Substitutions in an antibody Fv directed at a demethylase

The Fv covers a demethylase surface where helices and strands meet a glycine-rich loop, with hydrophobic side chains lying among acidic ones. Every statement about binding here derives from a prediction, and the structures are likewise computed rather than measured.

Target sequence: MLEIDNNKEFKILRLNKQEILKIGGCGICDSCNKALSNDGFMICVLFSCYCEKCYQEWYKVAINHEEDREIEKDVYENIKSKIKT

Starting Fv: VH: QVQLVQSGAEVKKPGASVKVSCKAFGYTFTDYAMHWVRQAPGQGLEWVGWINPRLGTTRYAQKFQGRVTMTRDTSISTAYMELSRLRSDDTAVYYCARGRHPRKSAFGSWGQGTMVTVSS VL: DIQMTQSPSSVSASVGDRVTIACQASQYNEFFLNWYQQRPGKAPQLLIYKASTLQSGVPSRFSGSGSGTDFTLTINSLQPEDFATYYCQQKWFGDYTFGGGTKLEIK

Folding the sequences together gives this model.
Amino acid sequence: MLEIDNNKEFKILRLNKQEILKIGGCGICDSCNKALSNDGFMICVLFSCYCEKCYQEWYKVAINHEEDREIEKDVYENIKSKIKT
Amino acid sequence: QVQLVQSGAEVKKPGASVKVSCKAFGYTFTDYAMHWVRQAPGQGLEWVGWINPRLGTTRYAQKFQGRVTMTRDTSISTAYMELSRLRSDDTAVYYCARGRHPRKSAFGSWGQGTMVTVSS
Amino acid sequence: DIQMTQSPSSVSASVGDRVTIACQASQYNEFFLNWYQQRPGKAPQLLIYKASTLQSGVPSRFSGSGSGTDFTLTINSLQPEDFATYYCQQKWFGDYTFGGGTKLEIK
Repeated sequence: MLEIDNNKEFKILRLNKQEILKIGGCGICDSCNKALSNDGFMICVLFSCYCEKCYQEWYKVAINHEEDREIEKDVYENIKSKIKT
Repeated sequence: QVQLVQSGAEVKKPGASVKVSCKAFGYTFTDYAMHWVRQAPGQGLEWVGWINPRLGTTRYAQKFQGRVTMTRDTSISTAYMELSRLRSDDTAVYYCARGRHPRKSAFGSWGQGTMVTVSS
Repeated sequence: DIQMTQSPSSVSASVGDRVTIACQASQYNEFFLNWYQQRPGKAPQLLIYKASTLQSGVPSRFSGSGSGTDFTLTINSLQPEDFATYYCQQKWFGDYTFGGGTKLEIK
């Protein structure tokens, strides 16, 4: 699992297929519904896993809202915990 | 004010197809996923799938995979759900629904429902 | 896939009673758990989102609580208009699932 730094301060995790399955994902991009051929990008504020292309398109227009920070943090910590066990 | 207006009731024979429309008013159609939810008489709510109107991409519940097709026409702010190879247990009210907010999962706006009856 | 168990499937109660409806999921997150009311012959209406936040216009006699896998909807001091069917619902990644419903009937 790789924590992806970004200048919009989103909590993004790059996960391999085994890690995605471990957290209850199904290996499908939640934006375009295509199978993930490689790693997925877990967007904690959305509770969604995107392929790289869909992640980049979302990131271009995404705005970090303060009202979402609590839910994002809780999702992020929960996912990291599940992967580490 | 957000409003979702669906096409009228349909009566179909087994093996046919049905296409239900949902016209959206009062918001930017391409900014929100459109969901479809059905309810057989006397039964609970069942999620069918969603369409991303901007991209045209879709996600279907496993039960409907291979029989359902969701489309849209952005020029008239209308979403469509087509269900093929109908059988009697597809008899249900079909609702379209939009999220309360682009980033929230809750369905804050619902169409009036479209009754689809499948009988021989 | 993700299953939601809602209980009881039906409950009989009187005007003025307090009723509690439960929802449990095998996999979940509380931040995407929602509750709906459906009156006979009508489309469902959103009551509660994010487990405990009331939708605009919903009376304060409705409340939601819970965390982890276990969530409840409570109706304090039932009114005649509250006799309806109630559904929980969640988002799990790109998938959406409803509970089986709880029919609330007048005693």

Binder residues are marked HC (heavy chain) or LC (light chain), and unmarked residues belong to the target. Numbering is sequential along each chain. At the start, HC R103 and HC K104 form salt bridges with D68, HC R59 pairs with D30, and LC aromatic residues gather around F47. Each mutant is made from, and compared with, the best design so far, called the incumbent.

Given HC L55W in CDR-H2, the mutant is expected to bind about as well as the incumbent. The leucine only grazes S31, and the larger tryptophan finds no lasting partner. LC F31 picks up V75, but the substitution is not kept.

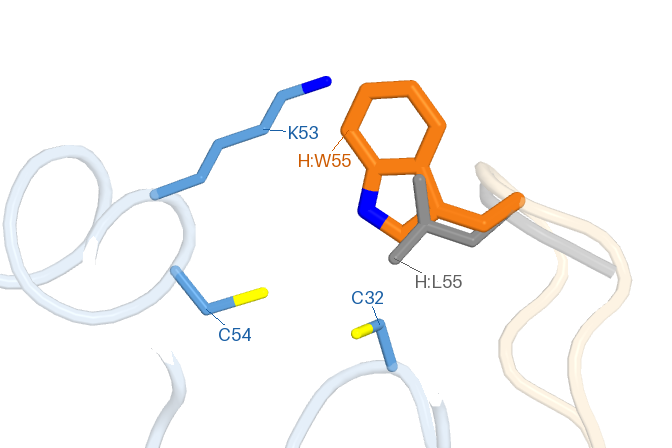
HC L55W near C32, K53 and C54, with the old binder laid onto the new pose, the old side chain gray, the new one orange and target residues blue. Here and below, any dashes link polar atoms that lie close in one sampled model; the discussion ignores those that don't recur across predictions.

If HC H101T is introduced into CDR-H3, the target is predicted to find the Fv a tighter partner. The histidine has no steady contact, whereas threonine hydrogen-bonds to D68, and LC F31 gains V75. The short hydroxyl side chain probably suits this helical carboxylate better than the ring does. This mutant becomes the incumbent.

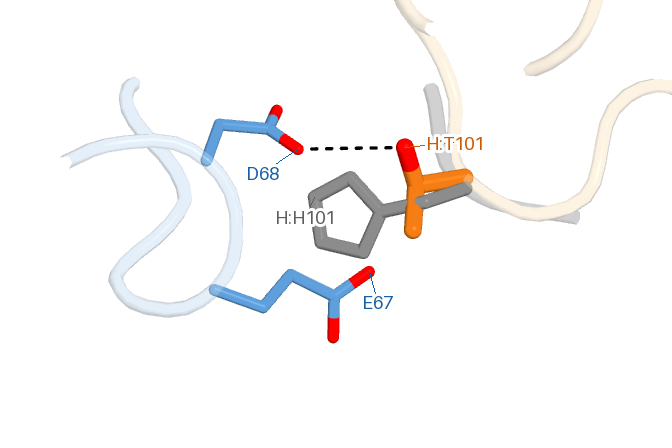
HC H101T beside E67 and D68, with the old binder laid onto the new pose.

The predicted affinity of HC R59Y + LC F32L comes out far behind the incumbent's. In CDR-H2, HC R59 makes a salt bridge with D30 and a hydrogen bond to N33, while LC F32 in CDR-L1 rests against F47, I71 and V75. The mutant cannot be placed reliably on the target, so the lost charge, the lost ring or both may be responsible.

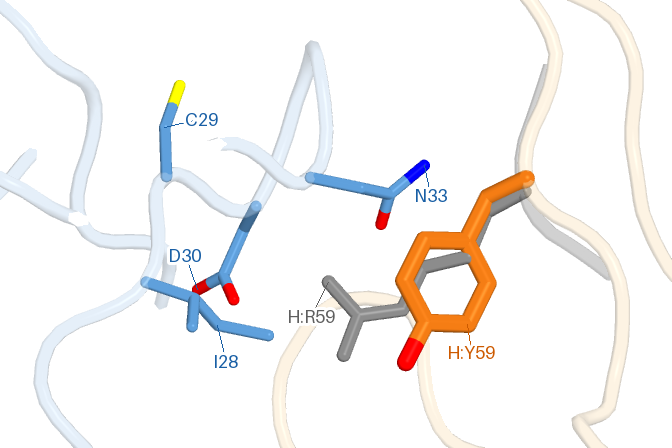
HC R59Y near D30 and N33, with the mutant laid onto the earlier design's pose.

Given HC R54A + LC F93G, the mutant is expected to fall far short of the incumbent in binding. HC R54 in CDR-H2 touches V61, and LC F93 in CDR-L3 nestles among I23, G24, G25, D30, M42, F47 and C49. Glycine would leave that largely nonpolar site empty. This is a plausible cause, although the mutant's pose is uncertain and the substitutions are not separated.

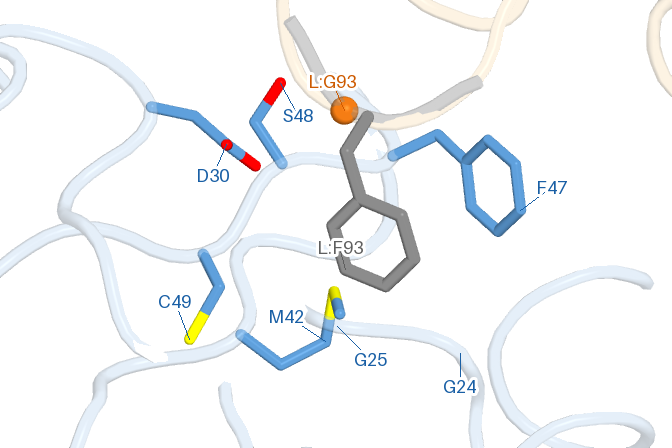
LC F93G among G24, G25, D30, M42, F47 and C49.

With HC R54Y + LC W92T, the Fv is predicted to be a much looser partner. In the incumbent, HC R54 meets V61, while LC W92 in CDR-L3 lies against G24 and F47 and hydrogen-bonds to the G24 backbone. Threonine is probably too short to do both jobs, but no dependable pose emerges, and the tyrosine may share the blame.

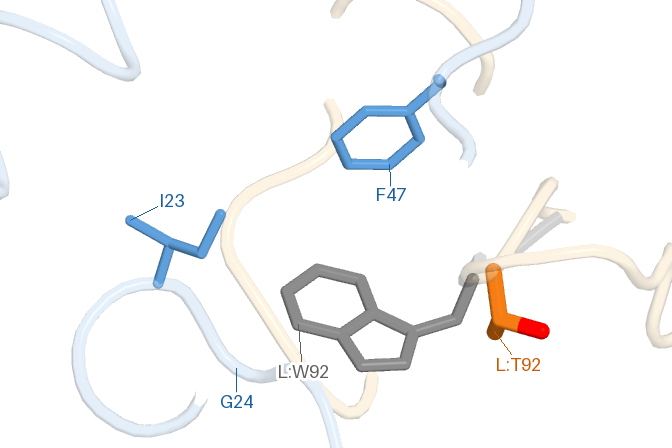
LC W92T beside I23, G24 and F47.

The computed affinity of HC A33Y + HC R103Y comes out far ahead. In CDR-H1, HC Y33 reaches L46, where alanine had no steady contact. In CDR-H3, HC Y103 keeps the arginine's contacts with V45, H65 and the I63 backbone and adds L46 and W58. It replaces the D68 salt bridge with packing and a hydrogen bond from its own backbone. Nearby, HC D31, HC R54 and HC L55 gain H65, I63 and V61, respectively.

Aromatic coverage of this hydrophobic patch appears to outweigh the losses, which include the salt bridge from HC R59 to D30. Neither tyrosine can be credited alone, and both are carried forward.

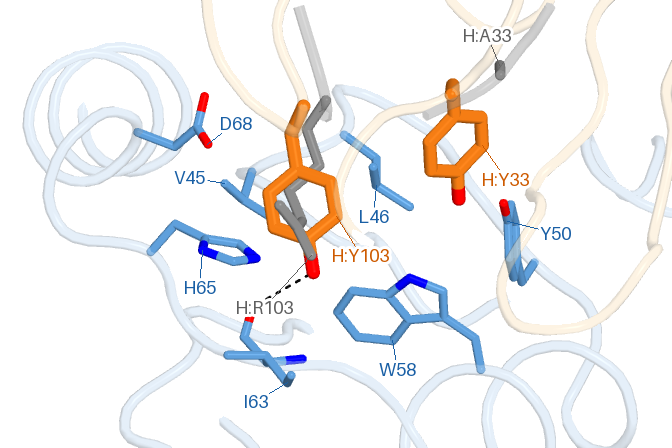
HC A33Y + HC R103Y with V45, L46, W58, I63, H65 and D68.

Given HC K104S in CDR-H3, the mutant is expected to surpass the incumbent in binding. The lysine leans on I71, whereas serine only brushes D68, and LC K50 now meets I71. Shortening the side chain may make room for the LC against this helix. The serine is retained in the new incumbent.

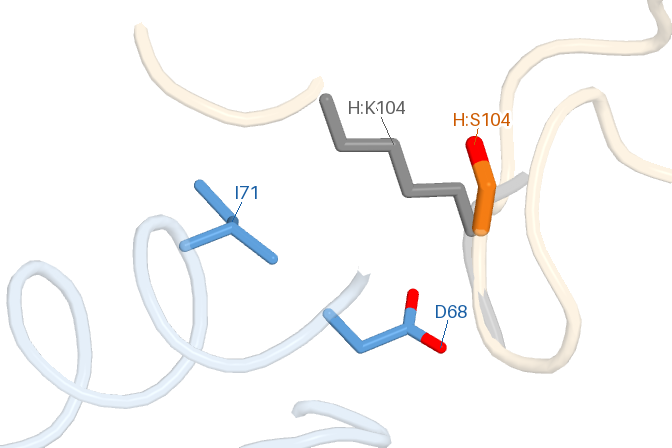
HC K104S near D68 and I71.

If HC D31R + LC Y28P is built into the first CDR of each chain, predicted binding is essentially unchanged. The arginine preserves the aspartate's contact with H65 and adds a hydrogen bond to it, to no evident benefit. Neither residue at LC position 28 engages the target steadily. The incumbent stays.

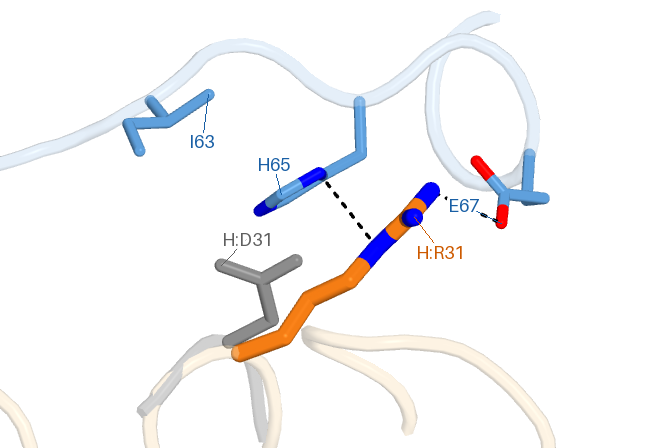
HC D31R near I63, H65 and E67.

The modelled affinity of HC R54K comes out about even. Arginine lies against V61 and I63, while lysine gives up I63 but keeps V61 and hydrogen-bonds to its backbone. The exchange conserves charge and seems to balance out, so it is not adopted.

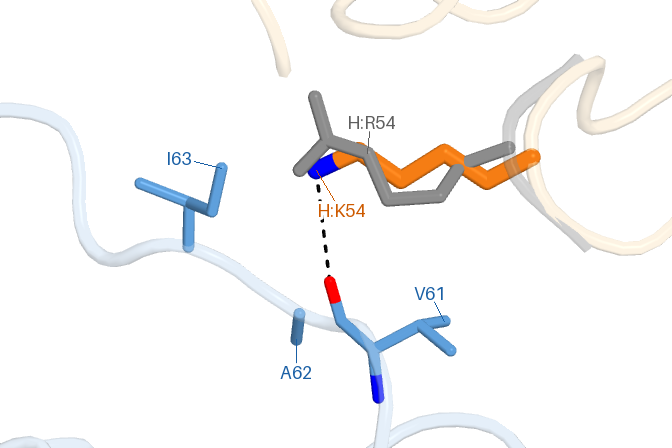
HC R54K beside V61, A62 and I63.

Given LC F93W + LC G94K, the mutant is expected to bind less well than the incumbent. Tryptophan occupies much of the phenylalanine's site and hydrogen-bonds to the G24 backbone, while lysine reaches I28 and D30, where glycine scarcely met D30. However, LC W92 loses its own bond to G24, and HC P102 loses E67. The added bulk in CDR-L3 may disturb the fit, through either substitution or both.

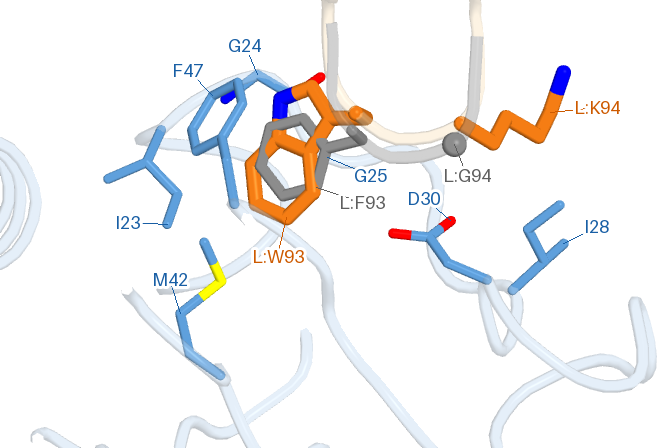
LC F93W + LC G94K with G24, I28, D30, M42 and F47.

If LC F31E is placed in CDR-L1, the target is predicted to hold the Fv about as tightly as before. Phenylalanine spans I71, D74, V75 and N78 along a helix, whereas glutamate touches only the like-charged D74. The contacts do not explain why this costs so little. The phenylalanine is kept.

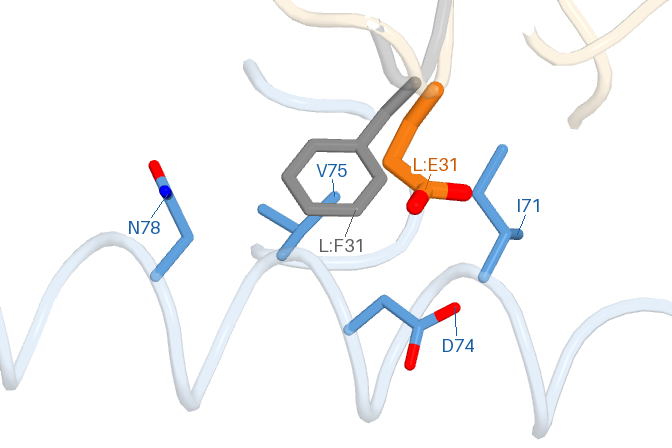
LC F31E facing I71, D74, V75 and N78.

The predicted affinity of LC F32L alone is roughly level with the incumbent's, which keeps its place. Leucine holds F47 but releases I71 and V75, while LC N29 gains F47 and LC F31 loses I71. This tolerance points toward HC R59Y as the cause of the earlier paired loss, although the background has since changed.

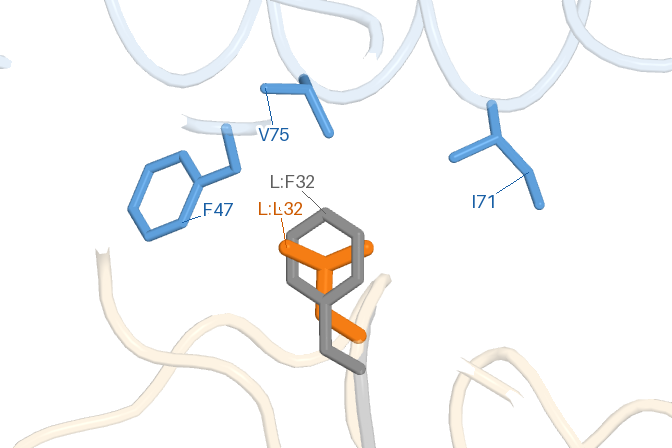
LC F32L beside F47, I71 and V75.

Given LC F93Y, the mutant is expected to match the incumbent in binding. Tyrosine retains most of the phenylalanine's neighbors, losing C49 and adding a hydrogen bond to the I23 backbone. The site seems to accept a similarly sized ring without rewarding the hydroxyl, and the incumbent stands.

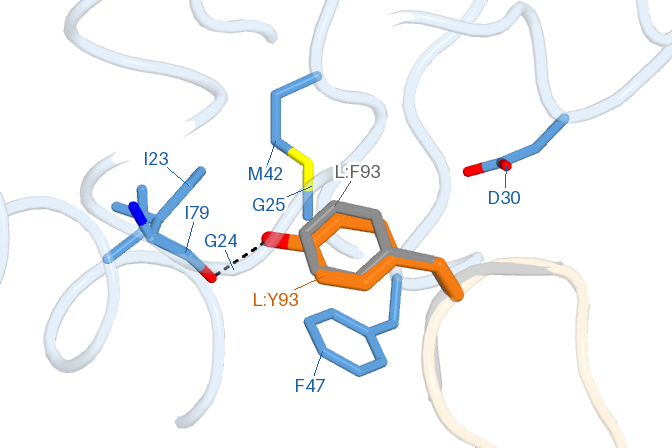
LC F93Y among I23, G24, G25, D30, M42 and F47.

With LC F31Y, the Fv is predicted to be an equivalent partner. Both rings cover I71, D74, V75 and N78. Since glutamate is also tolerated here, this packing probably contributes little, and the substitution is set aside.

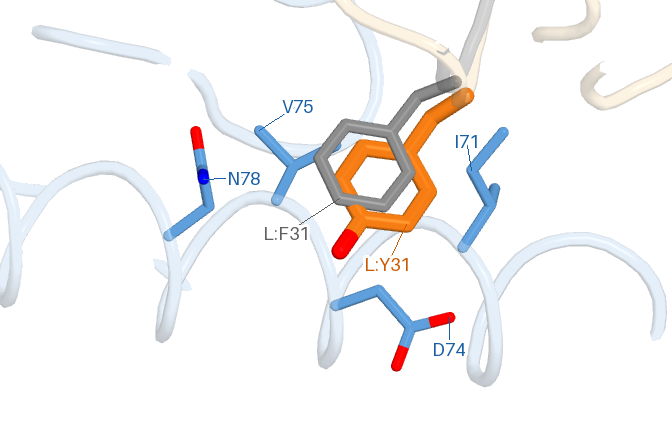
LC F31Y facing I71, D74, V75 and N78.

The computed affinity of HC R59Y + HC Y103I falls far behind. HC Y59 merely touches N33, without the arginine's hydrogen bonds to N33 and the D30 backbone. HC I103 retains V45, L46 and D68 but loses W58, H65 and the hydrogen bonds to I63 and D68. Surrounding contacts also shift: HC Y33 leaves L46 and bonds to Y50, and HC W50 settles against D30 and S31. Isoleucine probably lacks the reach to span the patch, but either substitution could drive the loss.

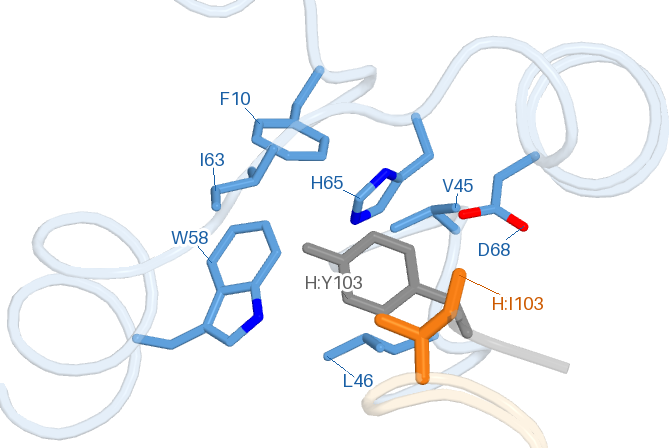
HC Y103I with V45, L46, W58, I63, H65 and D68.

Given HC W50H + LC F32I, the mutant is expected to bind on a par with the incumbent. HC W50 in CDR-H2 only skims D30 and Y50, so histidine, which makes no stable contact, probably forfeits little. Isoleucine, like leucine before it, keeps only F47. New contacts from HC P102 to D68 and LC N29 to N78 may compensate. Neither substitution is kept.

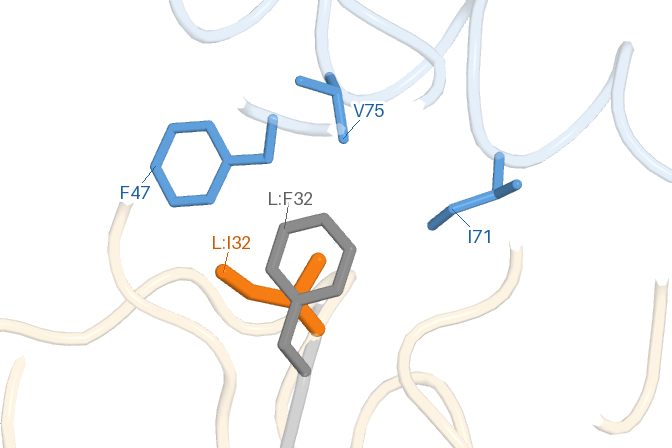
LC F32I beside F47, I71 and V75.

If HC D31Y is introduced, predicted binding stays much the same. Tyrosine maintains the contact with H65 and extends to I63. As with arginine here, the extra contact appears to add little, and the incumbent remains.

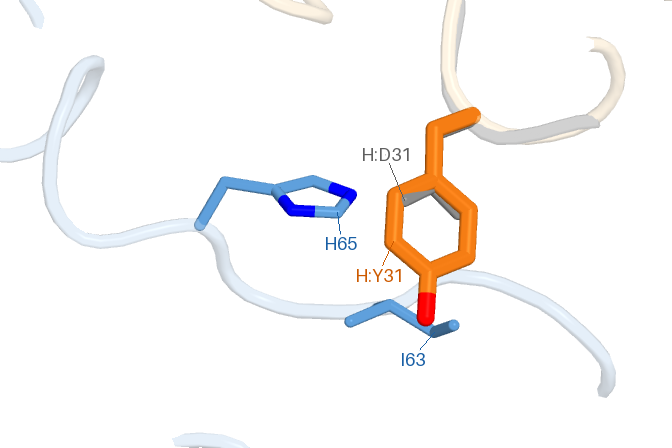
HC D31Y near I63 and H65.

The best design overall carries HC A33Y + HC H101T + HC R103Y + HC K104S and is predicted to bind far better than the starting Fv.

Final Fv: VH: QVQLVQSGAEVKKPGASVKVSCKAFGYTFTDYYMHWVRQAPGQGLEWVGWINPRLGTTRYAQKFQGRVTMTRDTSISTAYMELSRLRSDDTAVYYCARGRTPYSSAFGSWGQGTMVTVSS VL: DIQMTQSPSSVSASVGDRVTIACQASQYNEFFLNWYQQRPGKAPQLLIYKASTLQSGVPSRFSGSGSGTDFTLTINSLQPEDFATYYCQQKWFGDYTFGGGTKLEIK

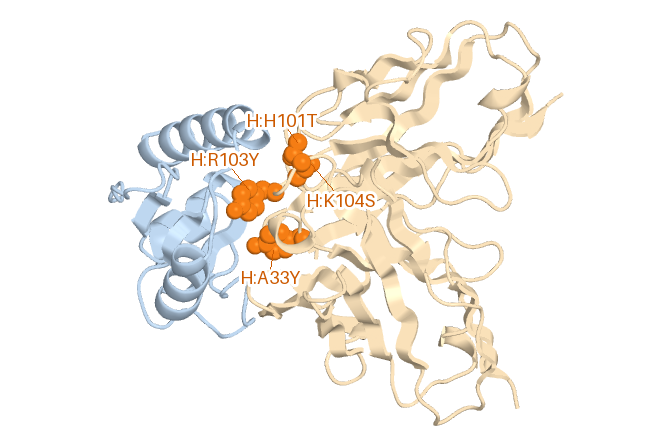
The final complex, with the target pale blue, the binder pale orange and side chains that differ from the start as orange spheres.

On the HC, the predictions favor tyrosines at positions 33 and 103, taken together, over the patch formed by V45, L46 and W58. They also favor threonine at HC 101 to hydrogen-bond with D68, and a small serine at HC 104. Despite the nearby acidic residues, neutral side chains fare better than the original basic ones at HC 103 and 104. On the LC, the favored arrangement is tryptophan at 92 and phenylalanine or tyrosine at 93, against G24 and F47, followed by glycine at 94. HC 31, 50 and 55 and LC 28, 31 and 32 tolerate the replacements tried, and HC 54 accepts lysine.

The predicted losses all come from paired substitutions, so individual blame is an inference. With that limit, the predictions favor keeping HC R59 beside D30 and N33, and they disfavor crowding CDR-L3 or removing the aromatic ring from HC 103, LC 92 or LC 93.